# Designing a minibinder against a Rieske domain protein

A phenylalanine on a surface loop is the most distinctive residue of this binding site, which belongs to a Rieske domain-containing protein from a Cyclobacteriaceae bacterium.

Target sequence: MIVKLFSSKKEAIEEVPKGTTRKLVVKNKGYLLIHSNQGFSVSDELCPHQHESLSKGNLNGFNEIICPLHEYRFNLKTGVESANKCSHLTLYQIAVKSDGLYIEI

Starting minibinder, 93 residues: GPLMVKKKVLEVVKELYELAKKGFKVGKEEKKRLVERMKKIIKELEEEGLEDVANQLGNVNMVMAEIPKYSKKDKEKQVEMIKELEKMAKEIQ

Computed backbone of the complex, before any changes:
């Protein structure tokens, strides 16, 4: 299904500044909207290793989100964990348009 | 203007290549000065509307600023990021 967020790209950036994340709940499932230096990404909220929330995870310069529990690093383009020691993080399709963000979940 | 910030980016790129030859082993104070210098250049790039170059320098800066222990593969990625930054900077007009 497609979910529209915000009323403009400008609003999206104001609500989720670069370097930050925002939790989303859709039909009782948690997702994470991530604003890295490479743009917006959407993932599952929970780390696939032990279900720690990624909402408190840091971003790094390799376009990765870092799980705060065991510091697993997940690529925000592919979802692949950097050492291949963990299941990859599910990423969802997202389109950034002038009238908002469109995510396919 | 754009040509002045282009020169600053390319000077930083040269410095980063020299650090790469040393495996990115740099003293704490030298790293701190370089990171702060890159932050100022990022702001200048944003003021000139050069957002893609600013974002790439920002990624390079974040990797430089972060402590540790990046693997040999991560250091190779760091070099490739610097090469992309150089390519983007050479296209500034």
């Amino acid at each position: 299904m497609i979910v529209k967020l915000f009323s403009s790209k400008k609003e999206a950036i104001e609500e989720v500044p670069k370097g930050t994340t925002r939790k989303l709940v859709v039909k009782n499932k948690g997702y994470l909207l991530i604003h890295s230096n490479q743009g917006f990404s959407v993932s599952d909220e929970l780390c696939p290793h032990q279900h720690e929330s990624l909402s408190k995870g840091n971003l790094n310069g390799f376009n990765e989100i870092i799980c705060p529990l065991h510091e697993y690093r997940f690529n925000l383009k592919t979802g692949v964990e950097s050492a291949n020691k963990c299941s990859h993080l599910t990423l969802y399709q997202i389109a950034v348009k002038s009238d908002g963000l469109y995510i396919e979940i | 203007g754009p040509l002045m910030v282009k020169k600053k980016v390319l000077e930083v790129v040269k410095e980063l290549y020299e650090l790469a030859k040393k495996g990115f082993k740099v003293g704490k104070e030298e790293k701190k000065r370089l990171v702060e210098r890159m932050k100022k250049i990022i702001k200048e790039l944003e003021e000139e509307g050069l957002e893609d170059v600013a974002n790439q320098l920002g990624n390079v800066n974040m990797v430089m600023a972060e402590i540790p222990k990046y693997s040999k593969k991560d250091k190779e990625k760091q070099v490739e990021m610097i090469k992309e930054l150089e390519k983007m900077a050479k296209e500034i007009q």

That phenylalanine, target Phe62, is initially contacted by binder Val63, Tyr70, Asp74, Lys77 and Met81. The binder's third helix also meets target Lys18, Asn37, Asn60 and Gly61, while its fourth helix reaches target Arg73.

Nothing here is measured: the complexes are computed models, and each outcome comes from scoring their interfaces. Every candidate is made from, and compared with, the best design so far, called the template.

## 1. Asp74→Leu

Q: What does Asp74→Leu, in the binder's helix 4, do?

A: It is predicted to impair binding severely. Asp74 lies against target Phe62 and forms a salt bridge with target Arg73. Leucine is similar in size but uncharged, so losing that bridge is a plausible cause. The candidate cannot be placed reliably on the target, and the template stays.

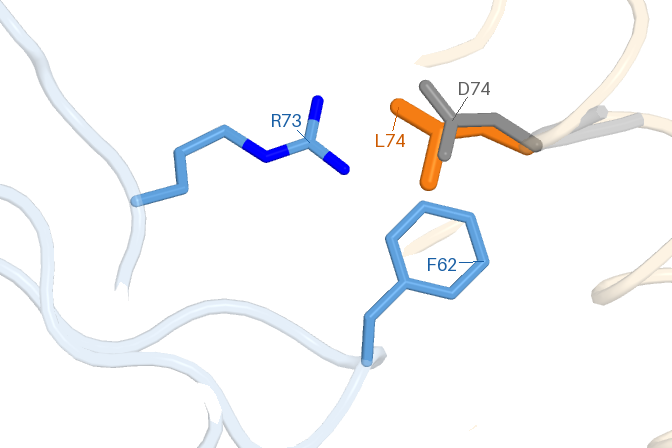
Asp74→Leu laid onto the earlier design's pose, with the old side chain gray, the new one orange, and target Phe62 and Arg73 blue. In every panel, a dashed line is a polar contact in that particular model; a bond that most other predictions lack is treated as absent in the text.

## 2. Asn55→Phe/Asp74→Glu

Q: How does Asn55→Phe/Asp74→Glu, spanning helices 3 and 4, fare?

A: The calculation strongly disfavors it. In the template, Asn55 hydrogen-bonds to target Lys18 and Asp74 pairs with target Arg73, but the candidate has no dependable bound arrangement. Glutamate keeps the charge on a longer side chain, while phenylalanine trades a polar amide for a ring. Either replacement could be responsible.

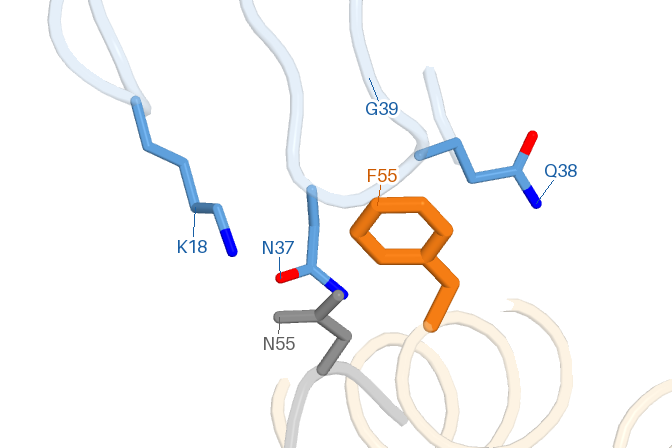
Asn55→Phe with target Lys18, Asn37, Gln38 and Gly39.

## 3. Asn55→Tyr

Q: What happens with Asn55→Tyr alone?

A: The predicted effect is neutral, and the template is unchanged. Tyrosine gives up the hydrogen bond to target Lys18 and only grazes target Asn37. That bond therefore seems dispensable, and an aromatic ring tolerable. This casts suspicion on Asp74→Glu in the previous candidate, without proving the case.

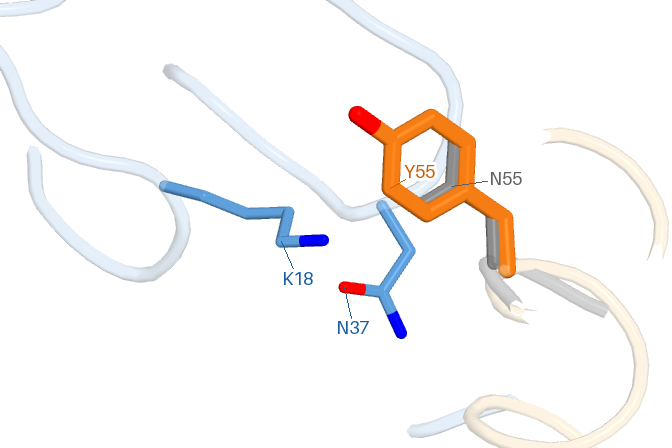
Asn55→Tyr beside target Lys18 and Asn37.

## 4. Gln78→Phe

Q: How does Gln78→Phe, in helix 4, affect the complex?

A: It is predicted to stabilize the complex greatly, and this candidate becomes the template. Glutamine hardly reaches target Phe62, whereas the new phenylalanine packs against it. The gain probably comes from two nonpolar rings shielding each other from water.

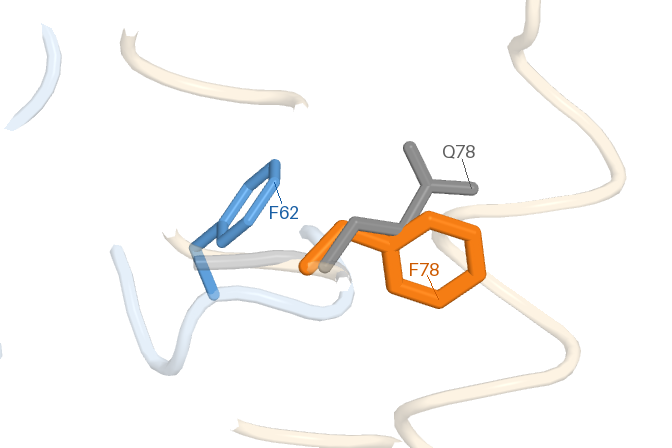
Gln78→Phe with target Phe62.

## 5. Glu47→Lys/Val60→Leu

Q: What comes of Glu47→Lys/Val60→Leu, in helices 2 and 3?

A: The candidate is about level with the template by the score and is not kept. Neither position holds a lasting contact with the target before or after, which likely explains why a charge reversal and a larger hydrophobic side chain go unnoticed.

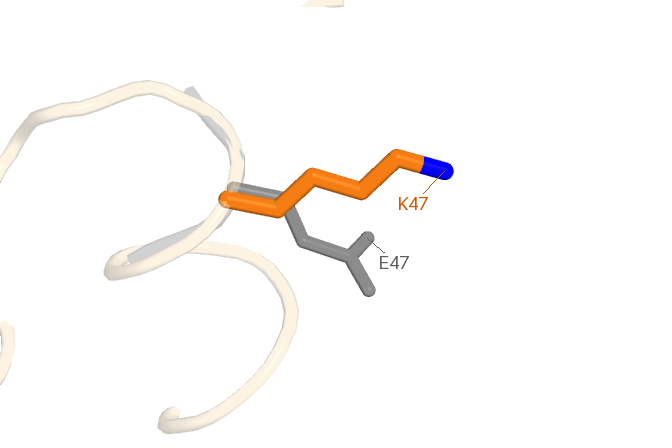
Glu47→Lys, with no target residue near enough to draw.

## 6. Met62→Thr/Asp74→Val

Q: What does Met62→Thr/Asp74→Val, putting beta-branched residues into helices 3 and 4, do?

A: The predicted effect is strongly negative. The template's Met62 stretches over target Leu59, Asn60 and Gly61, and its Asp74 engages target Phe62 and Arg73. Threonine has less reach and valine cannot form a salt bridge. No trustworthy model of the complex emerges, and this pair cannot separate the two effects.

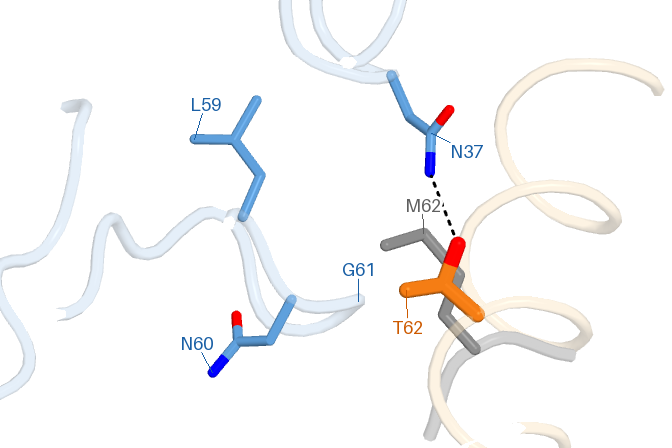
Met62→Thr with target Asn37, Leu59, Asn60 and Gly61.

## 7. Lys77→Arg

Q: How does Lys77→Arg, in helix 4, compare with the template?

A: The calculation has no real preference, so lysine stays. Both side chains rest on target Phe62. Arginine adds a salt bridge to target Glu64 but also brings its positive charge near target Arg73, and the attraction and repulsion may cancel.

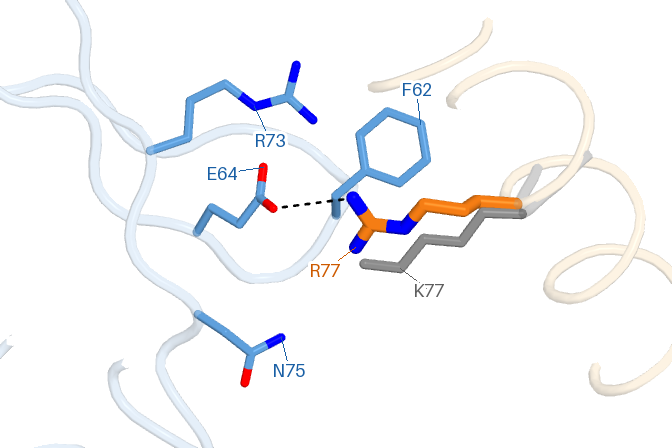
Lys77→Arg among target Phe62, Glu64, Arg73 and Asn75.

## 8. Asn55→Asp

Q: What if Asn55→Asp adds a negative charge to helix 3?

A: It is predicted to impair binding and is dropped. The hydrogen bond to target Lys18 becomes a salt bridge, and the aspartate sits against target Asn37. These contacts look attractive and do not explain the loss. Possibly the bridge fails to repay the cost of stripping water from the charge.

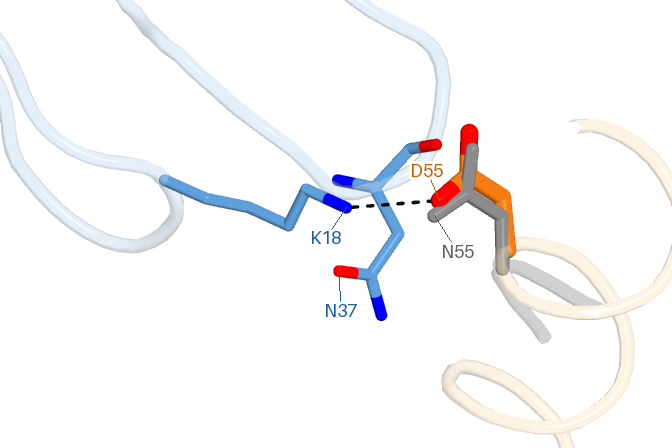
Asn55→Asp with target Lys18 and Asn37.

## 9. Asp74→Pro/Phe78→Tyr

Q: Where does Asp74→Pro/Phe78→Tyr, both in helix 4, leave the design?

A: It is far inferior by the score. Both template residues touch target Phe62, but the candidate's placement is too uncertain to read new contacts. Proline removes the charge that pairs with target Arg73 and restricts the backbone, while tyrosine adds a hydroxyl to the ring. Earlier losses point toward position 74, although tyrosine is not tested alone.

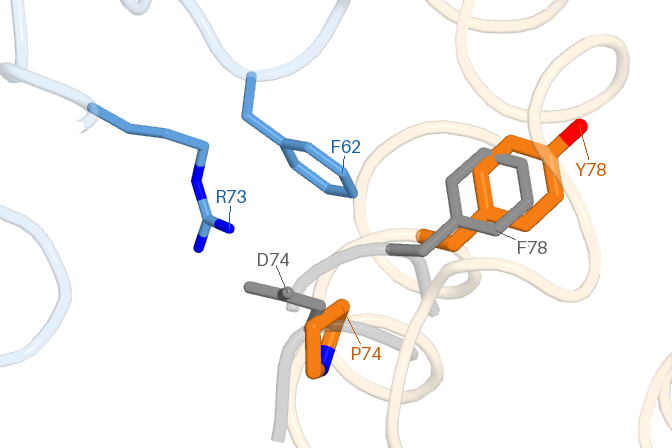
Asp74→Pro/Phe78→Tyr with target Phe62 and Arg73.

## 10. Gly58→Leu/Met81→Ser

Q: What follows from Gly58→Leu/Met81→Ser, which enlarges a helix 3 residue and shrinks one in helix 4?

A: Predicted binding is essentially unchanged, and neither replacement is kept. Leucine packs against target Asn37, which glycine only brushes, while serine loses methionine's contact with target Phe62. A gain may offset a loss, or both changes may matter little.

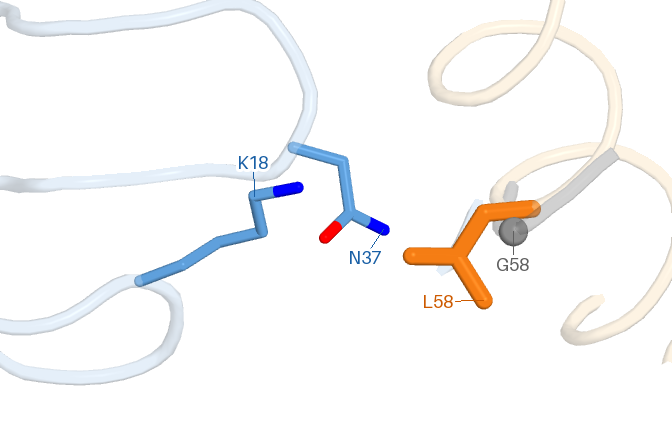
Gly58→Leu near target Lys18 and Asn37.

## 11. Asn59→Ser

Q: What is the effect of Asn59→Ser, in helix 3?

A: It is predicted to improve binding and joins Phe78 in the template. Asparagine hydrogen-bonds to target Asn37 and lies against both that residue and target Gly61. Serine retains the bond and the Gly61 contact, and adds a hydrogen bond to target Gln38. Its compact hydroxyl may fit this polar loop better than the bulkier amide.

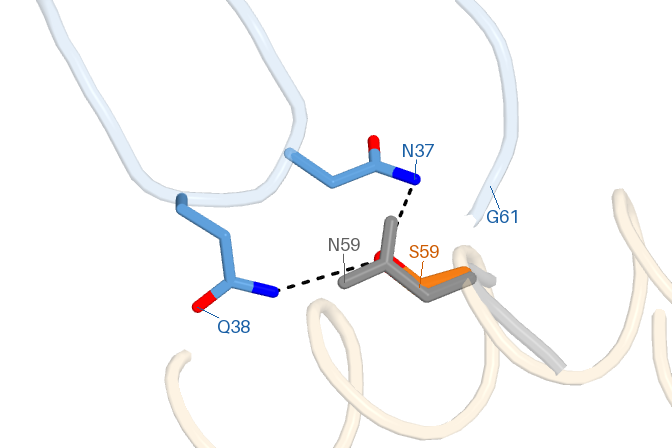
Asn59→Ser with target Asn37, Gln38 and Gly61.

## 12. Tyr70→Glu

Q: How does Tyr70→Glu, in the loop between helices 3 and 4, turn out?

A: It is predicted to destabilize the complex, so tyrosine remains. Tyr70 leans on target Phe62, whereas glutamate finds no consistent partner. Binder Phe78 also loses its contact with that ring, and a new hydrogen bond from binder Lys73 to the backbone of target Ser82 does not make up the difference. Tyr70 may thus help hold the whole aromatic cluster in position.

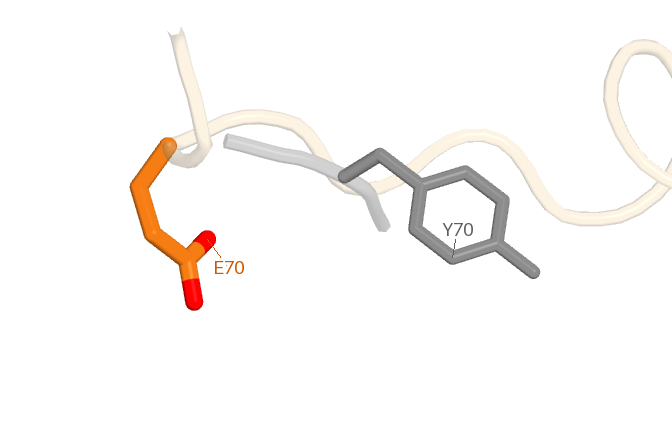
Tyr70→Glu, with the old binder laid onto the new pose and no target residue close enough to draw.

## 13. Asn55→Thr/Pro68→Glu

Q: What does Asn55→Thr/Pro68→Glu, both in helix 3, bring?

A: The pair is favored by the calculation, and both replacements enter the template. Asn55 hydrogen-bonds to target Lys18 and to the backbone of target Asn37, against which it also packs. Thr55 instead bonds to Asn37 through its own backbone and rests on target Gln38, while binder Met62 gains contact with Asn37.

Position 68 has no persistent target contact either way, though removing a proline might steady the helix. Neither replacement can be credited alone.

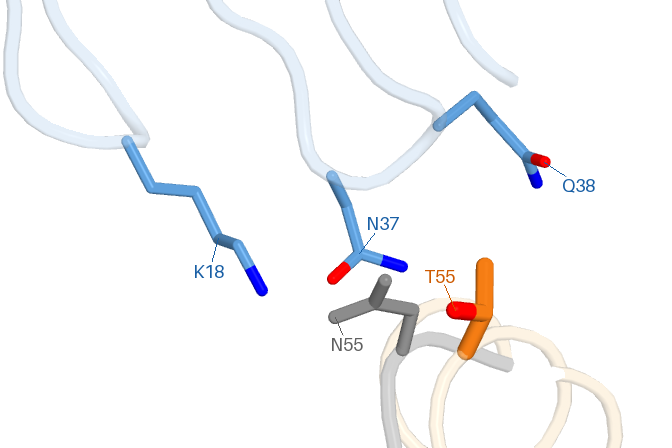
Asn55→Thr with target Lys18, Asn37 and Gln38.

## 14. Thr55→Ile/Met62→Phe

Q: How is Thr55→Ile/Met62→Phe, again in helix 3, judged?

A: The predicted effect is negative, and the template stands. Isoleucine preserves threonine's contacts with target Asn37 and Gln38. At binder position 62, phenylalanine still covers target Asn60 and Gly61 but exchanges Asn37 for Leu59. A rigid ring may follow this surface less well than flexible methionine, though losing threonine's hydroxyl could also contribute.

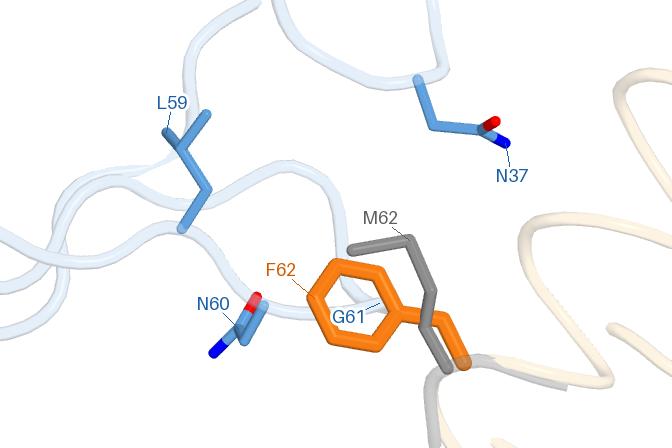
Met62→Phe with target Asn37, Leu59, Asn60 and Gly61.

## 15. Met62→Thr

Q: What does Met62→Thr do by itself?

A: It is predicted to destabilize the complex sharply and is set aside. Methionine spans target Asn37, Asn60 and Gly61, while threonine reaches only Gly61. A new salt bridge between binder Lys77 and target Glu64 does not compensate. Together with the phenylalanine result, this suggests that the position needs both length and flexibility.

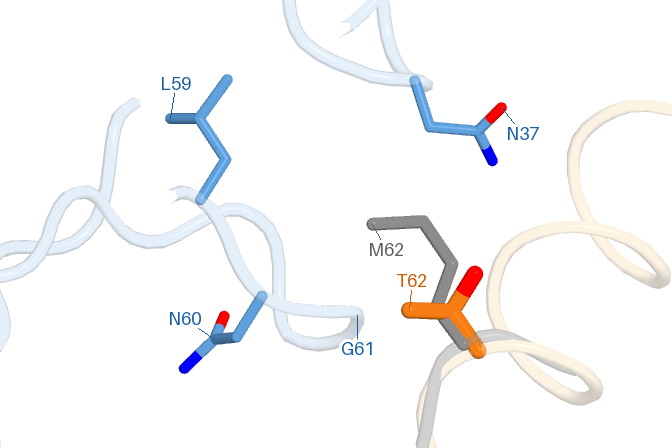
Met62→Thr beside target Asn37, Leu59, Asn60 and Gly61.

## 16. Val63→Ile

Q: What changes with Val63→Ile, in helix 3?

A: By the score it is roughly a tie, and valine is retained. Both residues pack against target Gly61 and Phe62, so the extra carbon appears to be accommodated without finding a new partner.

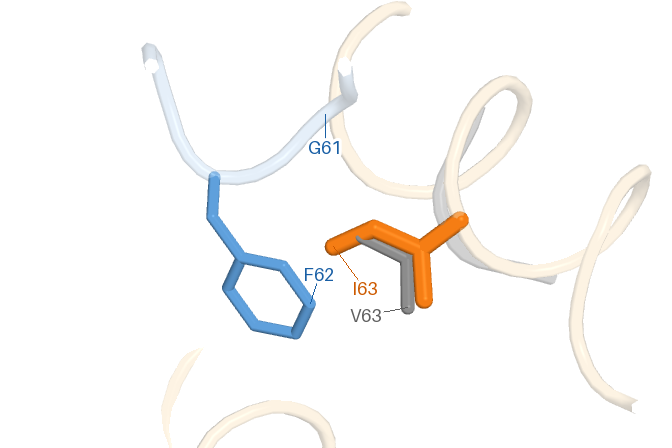
Val63→Ile with target Gly61 and Phe62.

## The resulting design and the target's preferences

The best design carries Asn55→Thr/Asn59→Ser/Pro68→Glu/Gln78→Phe. It is far superior to the start by the score, and its interface is predicted with confidence.

Final sequence: GPLMVKKKVLEVVKELYELAKKGFKVGKEEKKRLVERMKKIIKELEEEGLEDVATQLGSVNMVMAEIEKYSKKDKEKFVEMIKELEKMAKEIQ

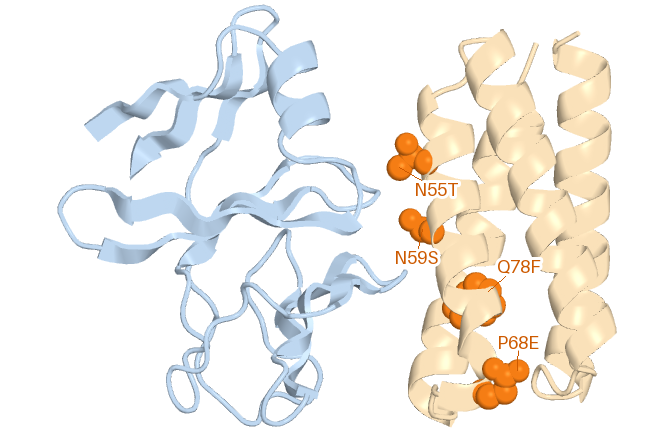
The whole final complex, with the target pale blue, the binder pale orange, and side chains that differ from the start as orange spheres.

The predictions favor surrounding target Phe62 with aromatic and hydrophobic side chains. Binder Phe78 brings the largest gain, and Tyr70 is preferred over an acidic residue. Val63 and Met81 complete the cluster but appear more tolerant. At its edge, the calculation favors keeping Asp74 paired with target Arg73: every candidate that replaces it fares far worse, although only leucine is tested alone.

Along helix 3, the models favor a long, flexible Met62 across target Asn37, Asn60 and Gly61, and a small polar Ser59 hydrogen-bonded to Asn37. Binder Thr55, beside target Asn37 and Gln38, is favored in combination with Glu68.

The predictions argue against shortening binder Met62, replacing Asp74, or placing a negative charge at binder position 55 or 70. Added salt bridges bring no net benefit in these candidates, and the computed gains accompany closer packing and well-placed small polar side chains.